The binder covered a patch on an N-acetyltransferase from Paenibacillus where the end of one helix meets neighboring loops and strands. The patch offered nonpolar side chains, exposed backbone and charges of both signs.

Target sequence: MNLNHIEEMPQLIRQATADEIATIVELKLRMFEEAGIKHYLKAEASAEIHATYAEMYRNLLAIHFVLEEEGSIVACAGAFLKSDIPYCFYETDCYGFIGDVYVMPEYRNRGYARRLTEEAISWLQAGGVKTIRLLASPAGRHLYETMGFKPTHEMELKL

Starting binder, a 72-residue minibinder: DEEKVKKEVKEKIDILFKTKGKEEISDNAKAIRKFINKQIKKFEDKGNEKFADYLRKVLYNMHQYVYDVLKQ

Here is the predicted structure of the unmutated complex.
């Protein structure tokens, strides 16, 4: 074997391709299962999510960043450009949203969620947003606060 | 039409390449995105999917340029 062709494949954070959306959906389902909310998903939800992400990728409305370890995707973070009603107090007619932040258990506590979120932030800034929102799990709240995210006054009424 | 839009997009992107400062680069890119998305819809409505896809590629390349700059 030529030693010049022996490469260690270090952990790689990169943008996902459209062909990898199926894997992103699998990670999303793992995240829901760990949160105890997988039972809210219908059987057809995976296909609907896949189609939605594929269309958003095509229109540059979303991307996922993935952590690749030895050829496998073991973590991800999603970046979404969302529109809102133009308000006089908003400087832009869109905002960024970060979701689908998931790290497989054996890769946690190594700064990967932070690095993936930082990439998502940069990608959203390139889209021209002035604000980025996310829904922080209890486990992720402290991380996001150290990154400068602050809680808002948003309230929820379930019907 | 197509050639006019190509010229306008090139002019706007040339200005973007000369823009300094991360906030101003982000603002310029947003304006260009709004222009390109309007053109994508216009050509889709005319049934010209090939030019709409060309514009999507231009949008992607611009976004990646800004993303790379903002990461530094």
């Amino acid at each position: 074997m030529n030693l010049n062709h022996i490469e260690e494949m270090p952990q790689l954070i990169r943008q996902a391709t459209a062909d990898e959306i199926a894997t992103i959906v699998e990670l999303k389902l793992r995240m829901f299962e760990e949160a105890g909310i997988k039972h809210y998903l219908k059987a057809e939800a995976s296909a609907e999510i896949h189609a939605t992400y594929a269309e958003m990728y095509r229109n540059l409305l979303a991307i996922h960043f993935v952590l690749e370890e030895e050829g496998s995707i073991v973590a991800c973070a999603g970046a979404f450009l969302k529109s809102d009603i133009p308000y006089c107090f908003y400087e832009t007619d869109c905002y960024g949203f970060i979701g689908d932040v998931y790290v497989m258990p054996e890769y946690r506590n190594r700064g990967y969620a932070r690095r993936l979120t930082e990439e998502a932030i940069s990608w959203l800034q390139a889209g021209g947003v002035k604000t980025i929102r996310l829904l922080a799990s209890p486990a992720g709240r402290h991380l996001y606060e150290t990154m400068g995210f602050k809680p808002t006054h948003e309230m929820e009424l379930k019907l | 039409d197509e050639e006019k839009v190509k010229k306008e997009v090139k002019e706007k992107i040339d200005i973007l390449f000369k823009t300094k400062g991360k906030e101003e680069i982000s603002d310029n890119a947003k304006a260009i995105r709004k222009f390109i998305n309007k053109q994508i819809k216009k050509f889709e409505d005319k049934g010209n999917e090939k030019f709409a896809d060309y514009l999507r590629k231009v949008l992607y390349n611009m976004h990646q340029y800004v993303y790379d700059v903002l990461k530094q």

The binder's third helix lay across target L60, F65, W123 and A126, while its second helix faced the loops bearing target D93 and K130. All structures and binding effects described here were computed, and none was measured in a laboratory. Mutations always refer to the binder, and each variant was compared with the baseline, the best design up to that point.

## Variant 1: E44D+L59M+L70Y

E44, in helix 2, had no stable contact with the target. In helix 3, L59 rested on target L60, and L70 on target Q125 and A126. Predicted binding was improved, and all three mutations entered the baseline. D44 stayed out of contact and M59 still met target L60, while Y70 extended to target S122. Binder D53 gained a salt bridge to target R58, although K71 lost its bridge to target E119. Broader packing may have helped, but no mutation was tested alone.

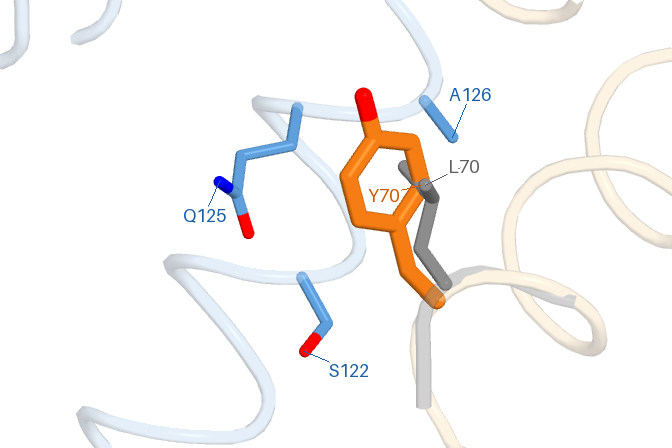
L70Y beside target S122, Q125 and A126, with the old side chain gray, the new one orange and target residues blue. Only one of the repeated predictions is pictured each time, with dashes for its possible hydrogen bonds; the text follows the consensus of the predictions, so the two can differ.

## Variant 2: D44E+Y60H

D44 lacked a partner, and Y60, in helix 3, only grazed target Q15 and L60. This pair was predicted to improve binding and was carried forward. The restored E44 formed a salt bridge with target R58. H60 packed against target L60 and hydrogen-bonded to the backbone of target Y57 and R58. Histidine's compact ring, with its polar nitrogens, plausibly suited this exposed backbone, though either mutation could have contributed.

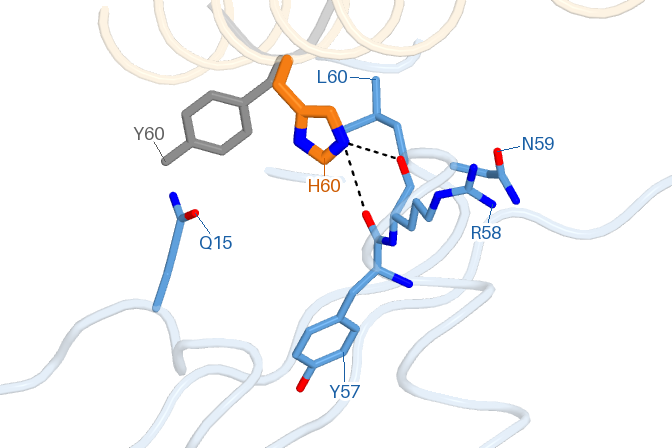
Y60H near target Y57, R58 and L60.

## Variant 3: Q64I+Y67K

Both positions lay in helix 3. Q64 hydrogen-bonded to target Q15, while Y67 packed against target F65, S122 and W123 and hydrogen-bonded to E119. Predicted binding was sharply reduced, so variant 2 remained the baseline. The complex could not be modelled reliably. Isoleucine cannot reproduce glutamine's hydrogen bond, and lysine is a poor substitute for a ring among aromatic neighbors, so either loss could have mattered.

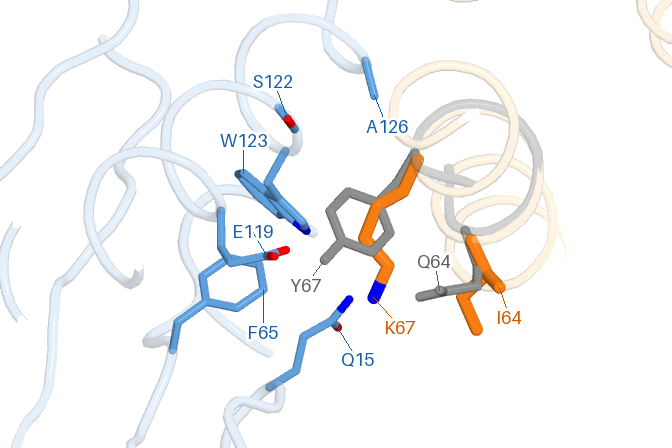
Y67K and Q64I, laid onto the earlier design's pose, near target Q15, F65, E119 and W123.

## Variant 4: D27N+K30S+R56E

In helix 2, D27 and K30 formed salt bridges with target K130 and D93, respectively. R56, in helix 3, hydrogen-bonded to target N59 and lay against R58 despite their like charges. The combination was predicted to impair binding severely. N27 kept a hydrogen bond to target K130, but S30 hardly reached the surface. E56 paired with target R58 as binder D53 lost that partner, so the new bridge apparently did little to offset the losses.

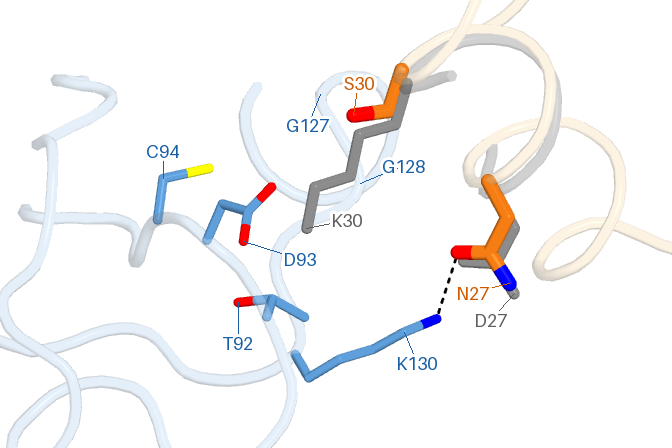
K30S and D27N near target D93, G128 and K130.

## Variant 5: Y67Q+Y70H

Y67 occupied the site formed by target F65, S122 and W123, and Y70 covered target Q125 and A126. With both replaced, predicted binding fell steeply. H70 retained the same partners. Q67 hydrogen-bonded to target E119 and S122 but no longer touched F65, suggesting that extra polar contacts could not replace aromatic packing.

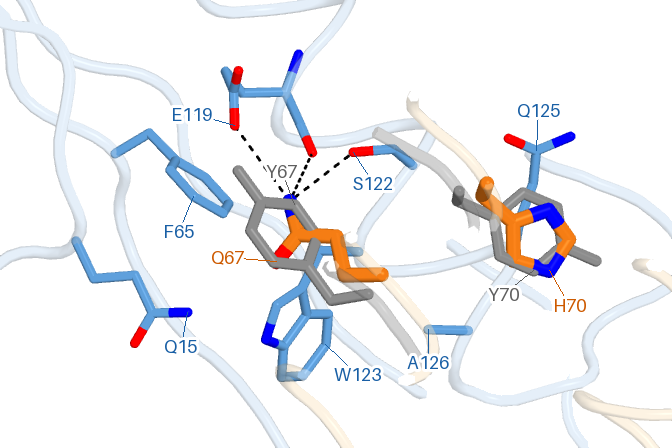
Y67Q and Y70H among target F65, E119, S122, W123, Q125 and A126.

## Variant 6: S26I+Y70L

S26, in helix 2, sat against target A126, which Y70 also touched along with Q125. Predicted binding was essentially unchanged, and the baseline was kept. I26 only brushed target Q125 and G128, while L70 preserved the tyrosine's packing partners. Position 70 therefore seemed not to require a ring.

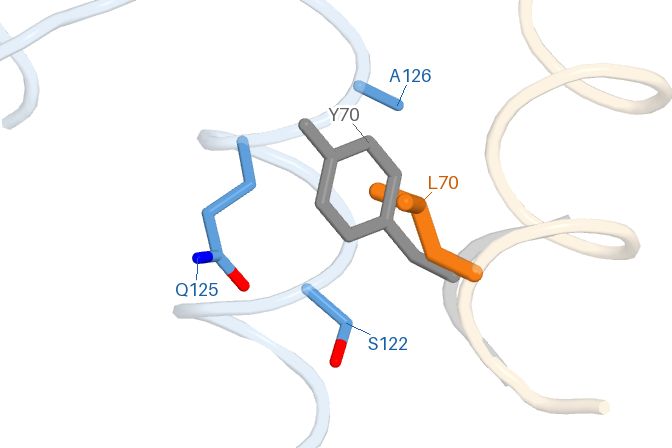
Y70L beside target S122, Q125 and A126.

## Variant 7: K34L+H63N

K34, in helix 2, formed a salt bridge with target D93. H63, in helix 3, packed against target L60, W123 and A126 and hydrogen-bonded to both the backbone and side chain of W123. A large reduction in predicted binding followed. L34 had no lasting contact, N63 merely skimmed target L60, and binder H60 lost its backbone hydrogen bonds. Asparagine was probably too small to fill the histidine's place.

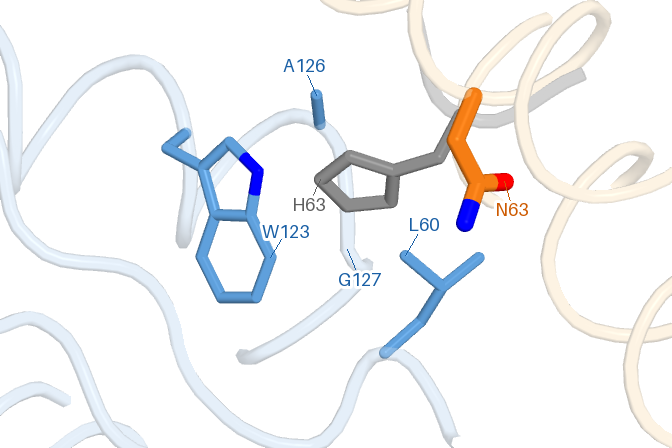
H63N near target L60, W123 and A126.

## Variant 8: R33T+K34D+H60W

R33, in helix 2, hydrogen-bonded to the backbone of target G127, K34 paired with target D93, and H60 engaged target Y57, R58 and L60. These mutations left predicted binding about the same and were not retained. T33 and D34 lost contact, and binder K30 also let go of target D93. W60 kept the backbone bond to target Y57 and spread over Y57, L60, I63 and W123. Its larger ring may have compensated, or those helix 2 contacts may have contributed little.

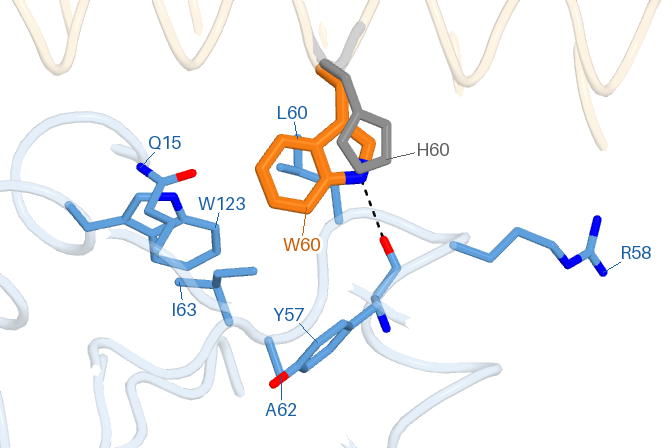
H60W among target Y57, L60, I63 and W123.

## Variant 9: S26F+E49V+H60D

S26 touched target A126, E49 in helix 3 lightly met target R58, and H60 bonded to the backbone of target Y57 and R58. Predicted binding was greatly reduced. F26 packed on target Q125 and A126, and V49 made no steady contact. D60 still touched target L60 but lost the hydrogen bonds, perhaps because a carboxylate cannot donate them to backbone carbonyls. Binder R33 and E44 also lost their partners.

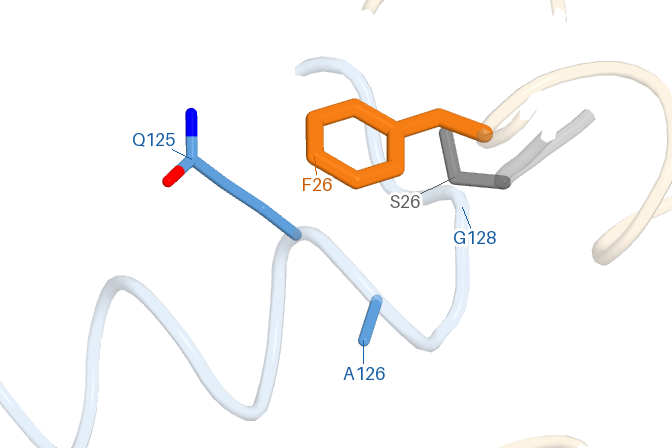
S26F beside target Q125, A126 and G128.

## Variant 10: S26Y+K30Q+V66W

S26 and V66, the latter in helix 3, both rested on target A126, while K30 paired with target D93. This set was predicted to impair binding strongly. Y26 hydrogen-bonded to target Q125, Q30 traded the salt bridge for a hydrogen bond to target T92, and W66 gained no new partner. Binder H60 lost its backbone bonds, hinting that the added bulk shifted the helices.

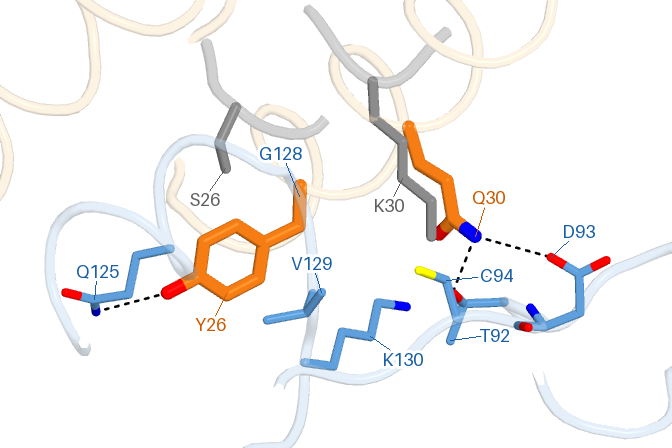
K30Q and S26Y near target T92, D93, Q125, G128 and K130.

## Variant 11: M59L+Y70L

M59 lay against target L60, and Y70 against target Q125 and A126. Restoring both original leucines reduced predicted binding substantially. Each kept the same partners, though binder S26 left target A126 and E44 left target R58. The contacts did not readily explain so large an effect. Since Y70L had been tolerated in variant 6, albeit with S26I, M59L was the likelier cause.

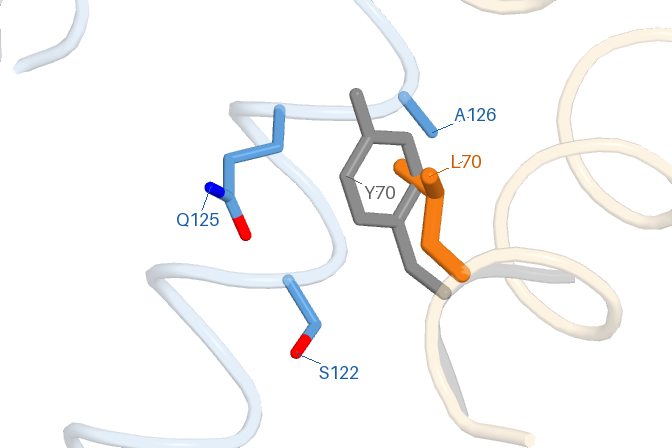
Y70L next to target S122, Q125 and A126.

## Variant 12: E23Y+H60V+H63N

E23, in helix 2, formed a salt bridge with target K130. H60 and H63 both packed on target L60 and hydrogen-bonded to the target backbone. Predicted binding was severely reduced, and no dependable binding arrangement emerged. Removing a charge and both rings probably stripped away too much of the interface.

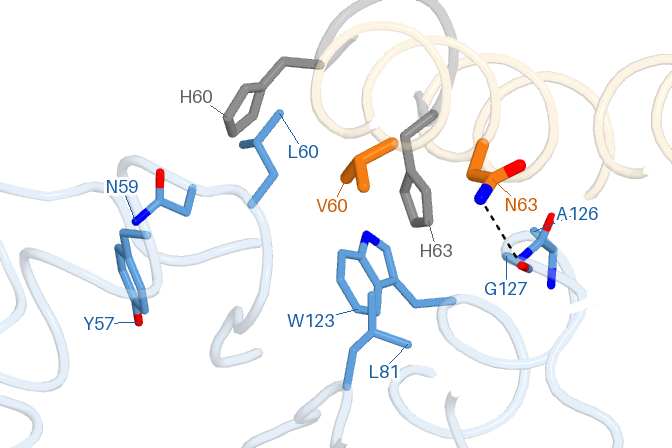
H63N and H60V near target Y57, L60, W123 and A126.

## Variant 13: K57D+M59L

Binder K57, in helix 3, had no persistent contact, whereas M59 touched target L60. The pair was predicted to impair binding. D57 remained unpaired and L59 kept its partner, but the S26 and E44 contacts disappeared as in variant 11. Flexible methionine may have fitted better than branched leucine, although the charge reversal could also have contributed.

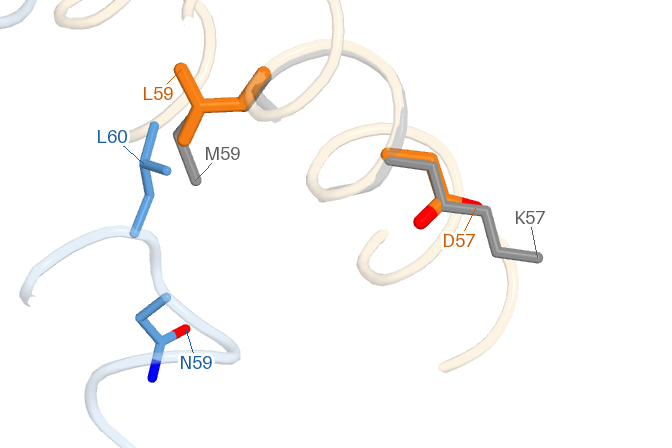
M59L and K57D near target N59 and L60.

## Variant 14: K34R+H63L

K34 paired with target D93, and H63 spanned target L60, W123 and A126. Here predicted binding dropped sharply. R34 formed salt bridges with target E91 and D93, but L63 touched only target L60, and binder H60 again lost its backbone bonds. Because variant 8 had tolerated losing K34, the loss of histidine's packing and hydrogen bonding was the more probable cause.

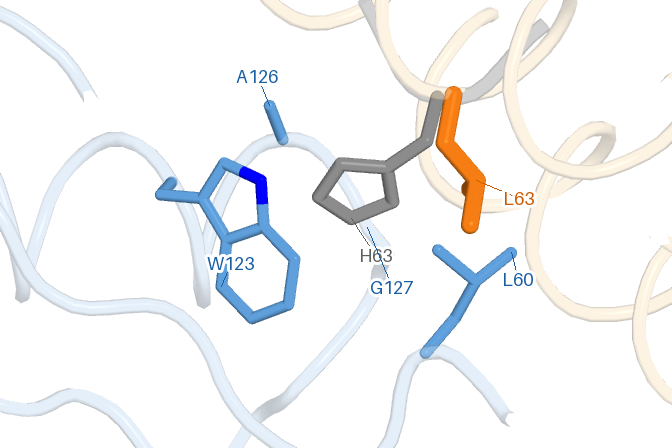
H63L near target L60, W123 and A126.

## Variant 15: S26T+D27W+D53E

S26 met target A126, D27 paired with target K130, and D53, in helix 3, paired with target R58. Predicted binding was reduced. E53 preserved its salt bridge, but T26 made only glancing contact and W27 none that lasted. Binder H63 also lost its bond to the side chain of target W123. Removing the acid opposite target K130 was one plausible cost.

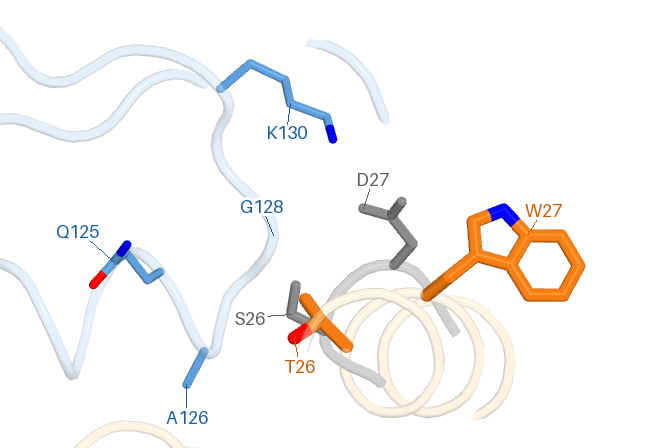
S26T and D27W near target Q125, A126, G128 and K130.

## Variant 16: D27Y+R33Q

D27 paired with target K130, and R33 lay on target G127, bonding to its backbone. Together these mutations were predicted to impair binding greatly. Y27 found no stable partner, and Q33 scarcely touched target L60. Binder E23 also lost its bridge, leaving target K130 without either acid. As variant 8 had tolerated losing R33, this seemed the likelier explanation.

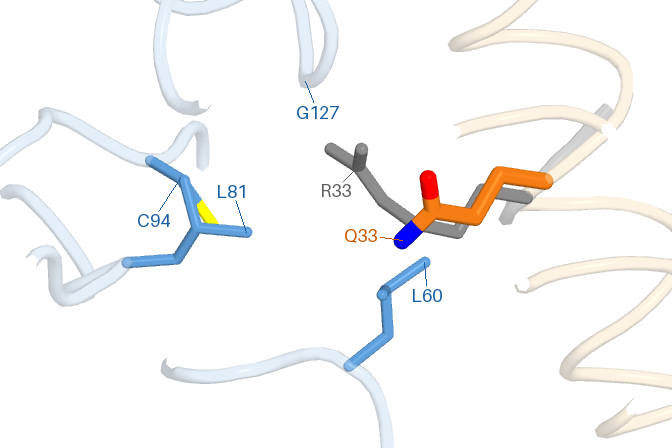
R33Q near target L60, C94 and G127.

## Variant 17: K30P+H63Y+Y67L

K30 paired with target D93, while H63 and Y67 both packed on target W123, with Y67 also reaching F65 and E119. Predicted binding was heavily reduced. Y63 packed extensively and bonded to the backbone of target W123 and G127, but L67 lost target F65 and E119. P30 gave up the salt bridge and may have distorted helix 2, since proline lacks a backbone NH. These accompanying changes left the merit of Y63 unresolved.

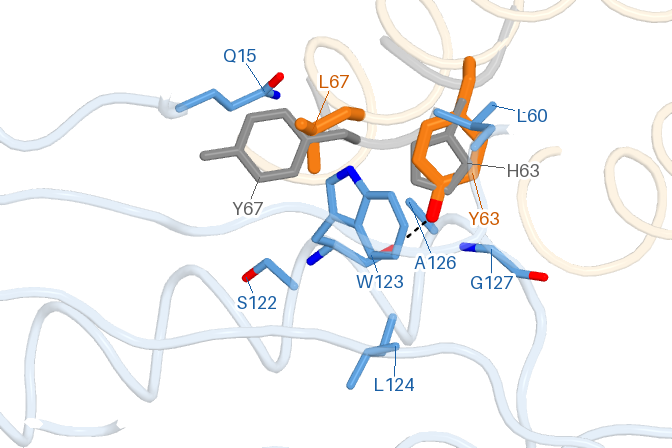
H63Y and Y67L among target L60, S122, W123, A126 and G127.

## Variant 18: S26A+Y70I

S26 rested on target A126, and Y70 on target Q125 and A126. Predicted binding was improved, and both mutations were kept. A26 maintained its contact, while I70 added target S122. Alanine is small and favors helices, and isoleucine may have fitted the target helix more snugly, but their contributions were not separated.

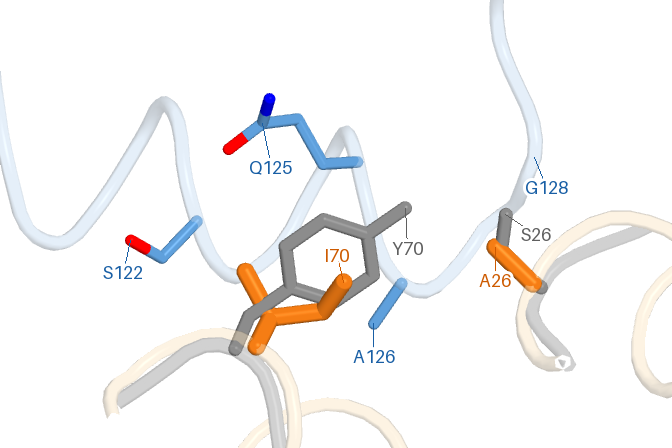
Y70I and S26A beside target S122, Q125, A126 and G128.

## The resulting design

Variant 18 was the best overall. It differed from the start by S26A+L59M+Y60H+L70I, with a confidently modelled interface and greatly improved predicted binding.

Final sequence: DEEKVKKEVKEKIDILFKTKGKEEIADNAKAIRKFINKQIKKFEDKGNEKFADYLRKVMHNMHQYVYDVIKQ

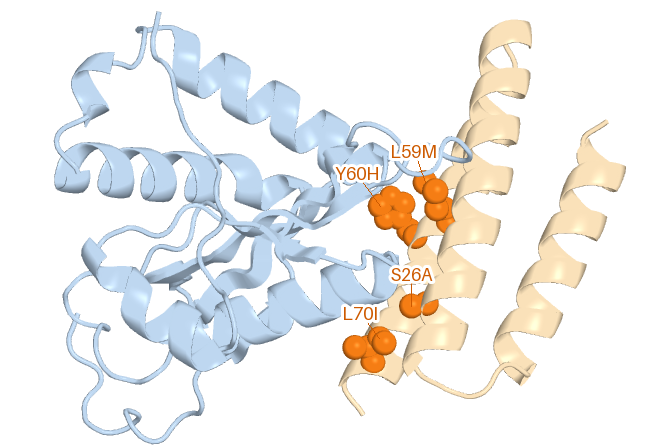
The final complex, with the target pale blue, the binder pale orange and side chains that differ from the start as orange spheres.

## What the target favors

Because mutations came in groups, individual preferences remained inferences. The predictions favored a core of binder H63 and Y67, rings that combined packing around target W123 with hydrogen bonding. Every variant that replaced either had much lower predicted binding. Beside them, the predictions favored methionine at binder position 59 against target L60, and histidine or possibly tryptophan at 60 to bond with the backbone of target Y57. Around target A126, they favored a small residue at binder position 26, valine at 66 and isoleucine at 70.

At the rim, the predictions favored binder acids at 23 and 27 facing target K130, and lysine at 30 facing target D93, while positions 33 and 34 appeared more permissive. They argued against removing the core rings, placing aromatic residues at 26 or 27, putting proline within a helix, and expecting an extra salt bridge to make up for lost packing.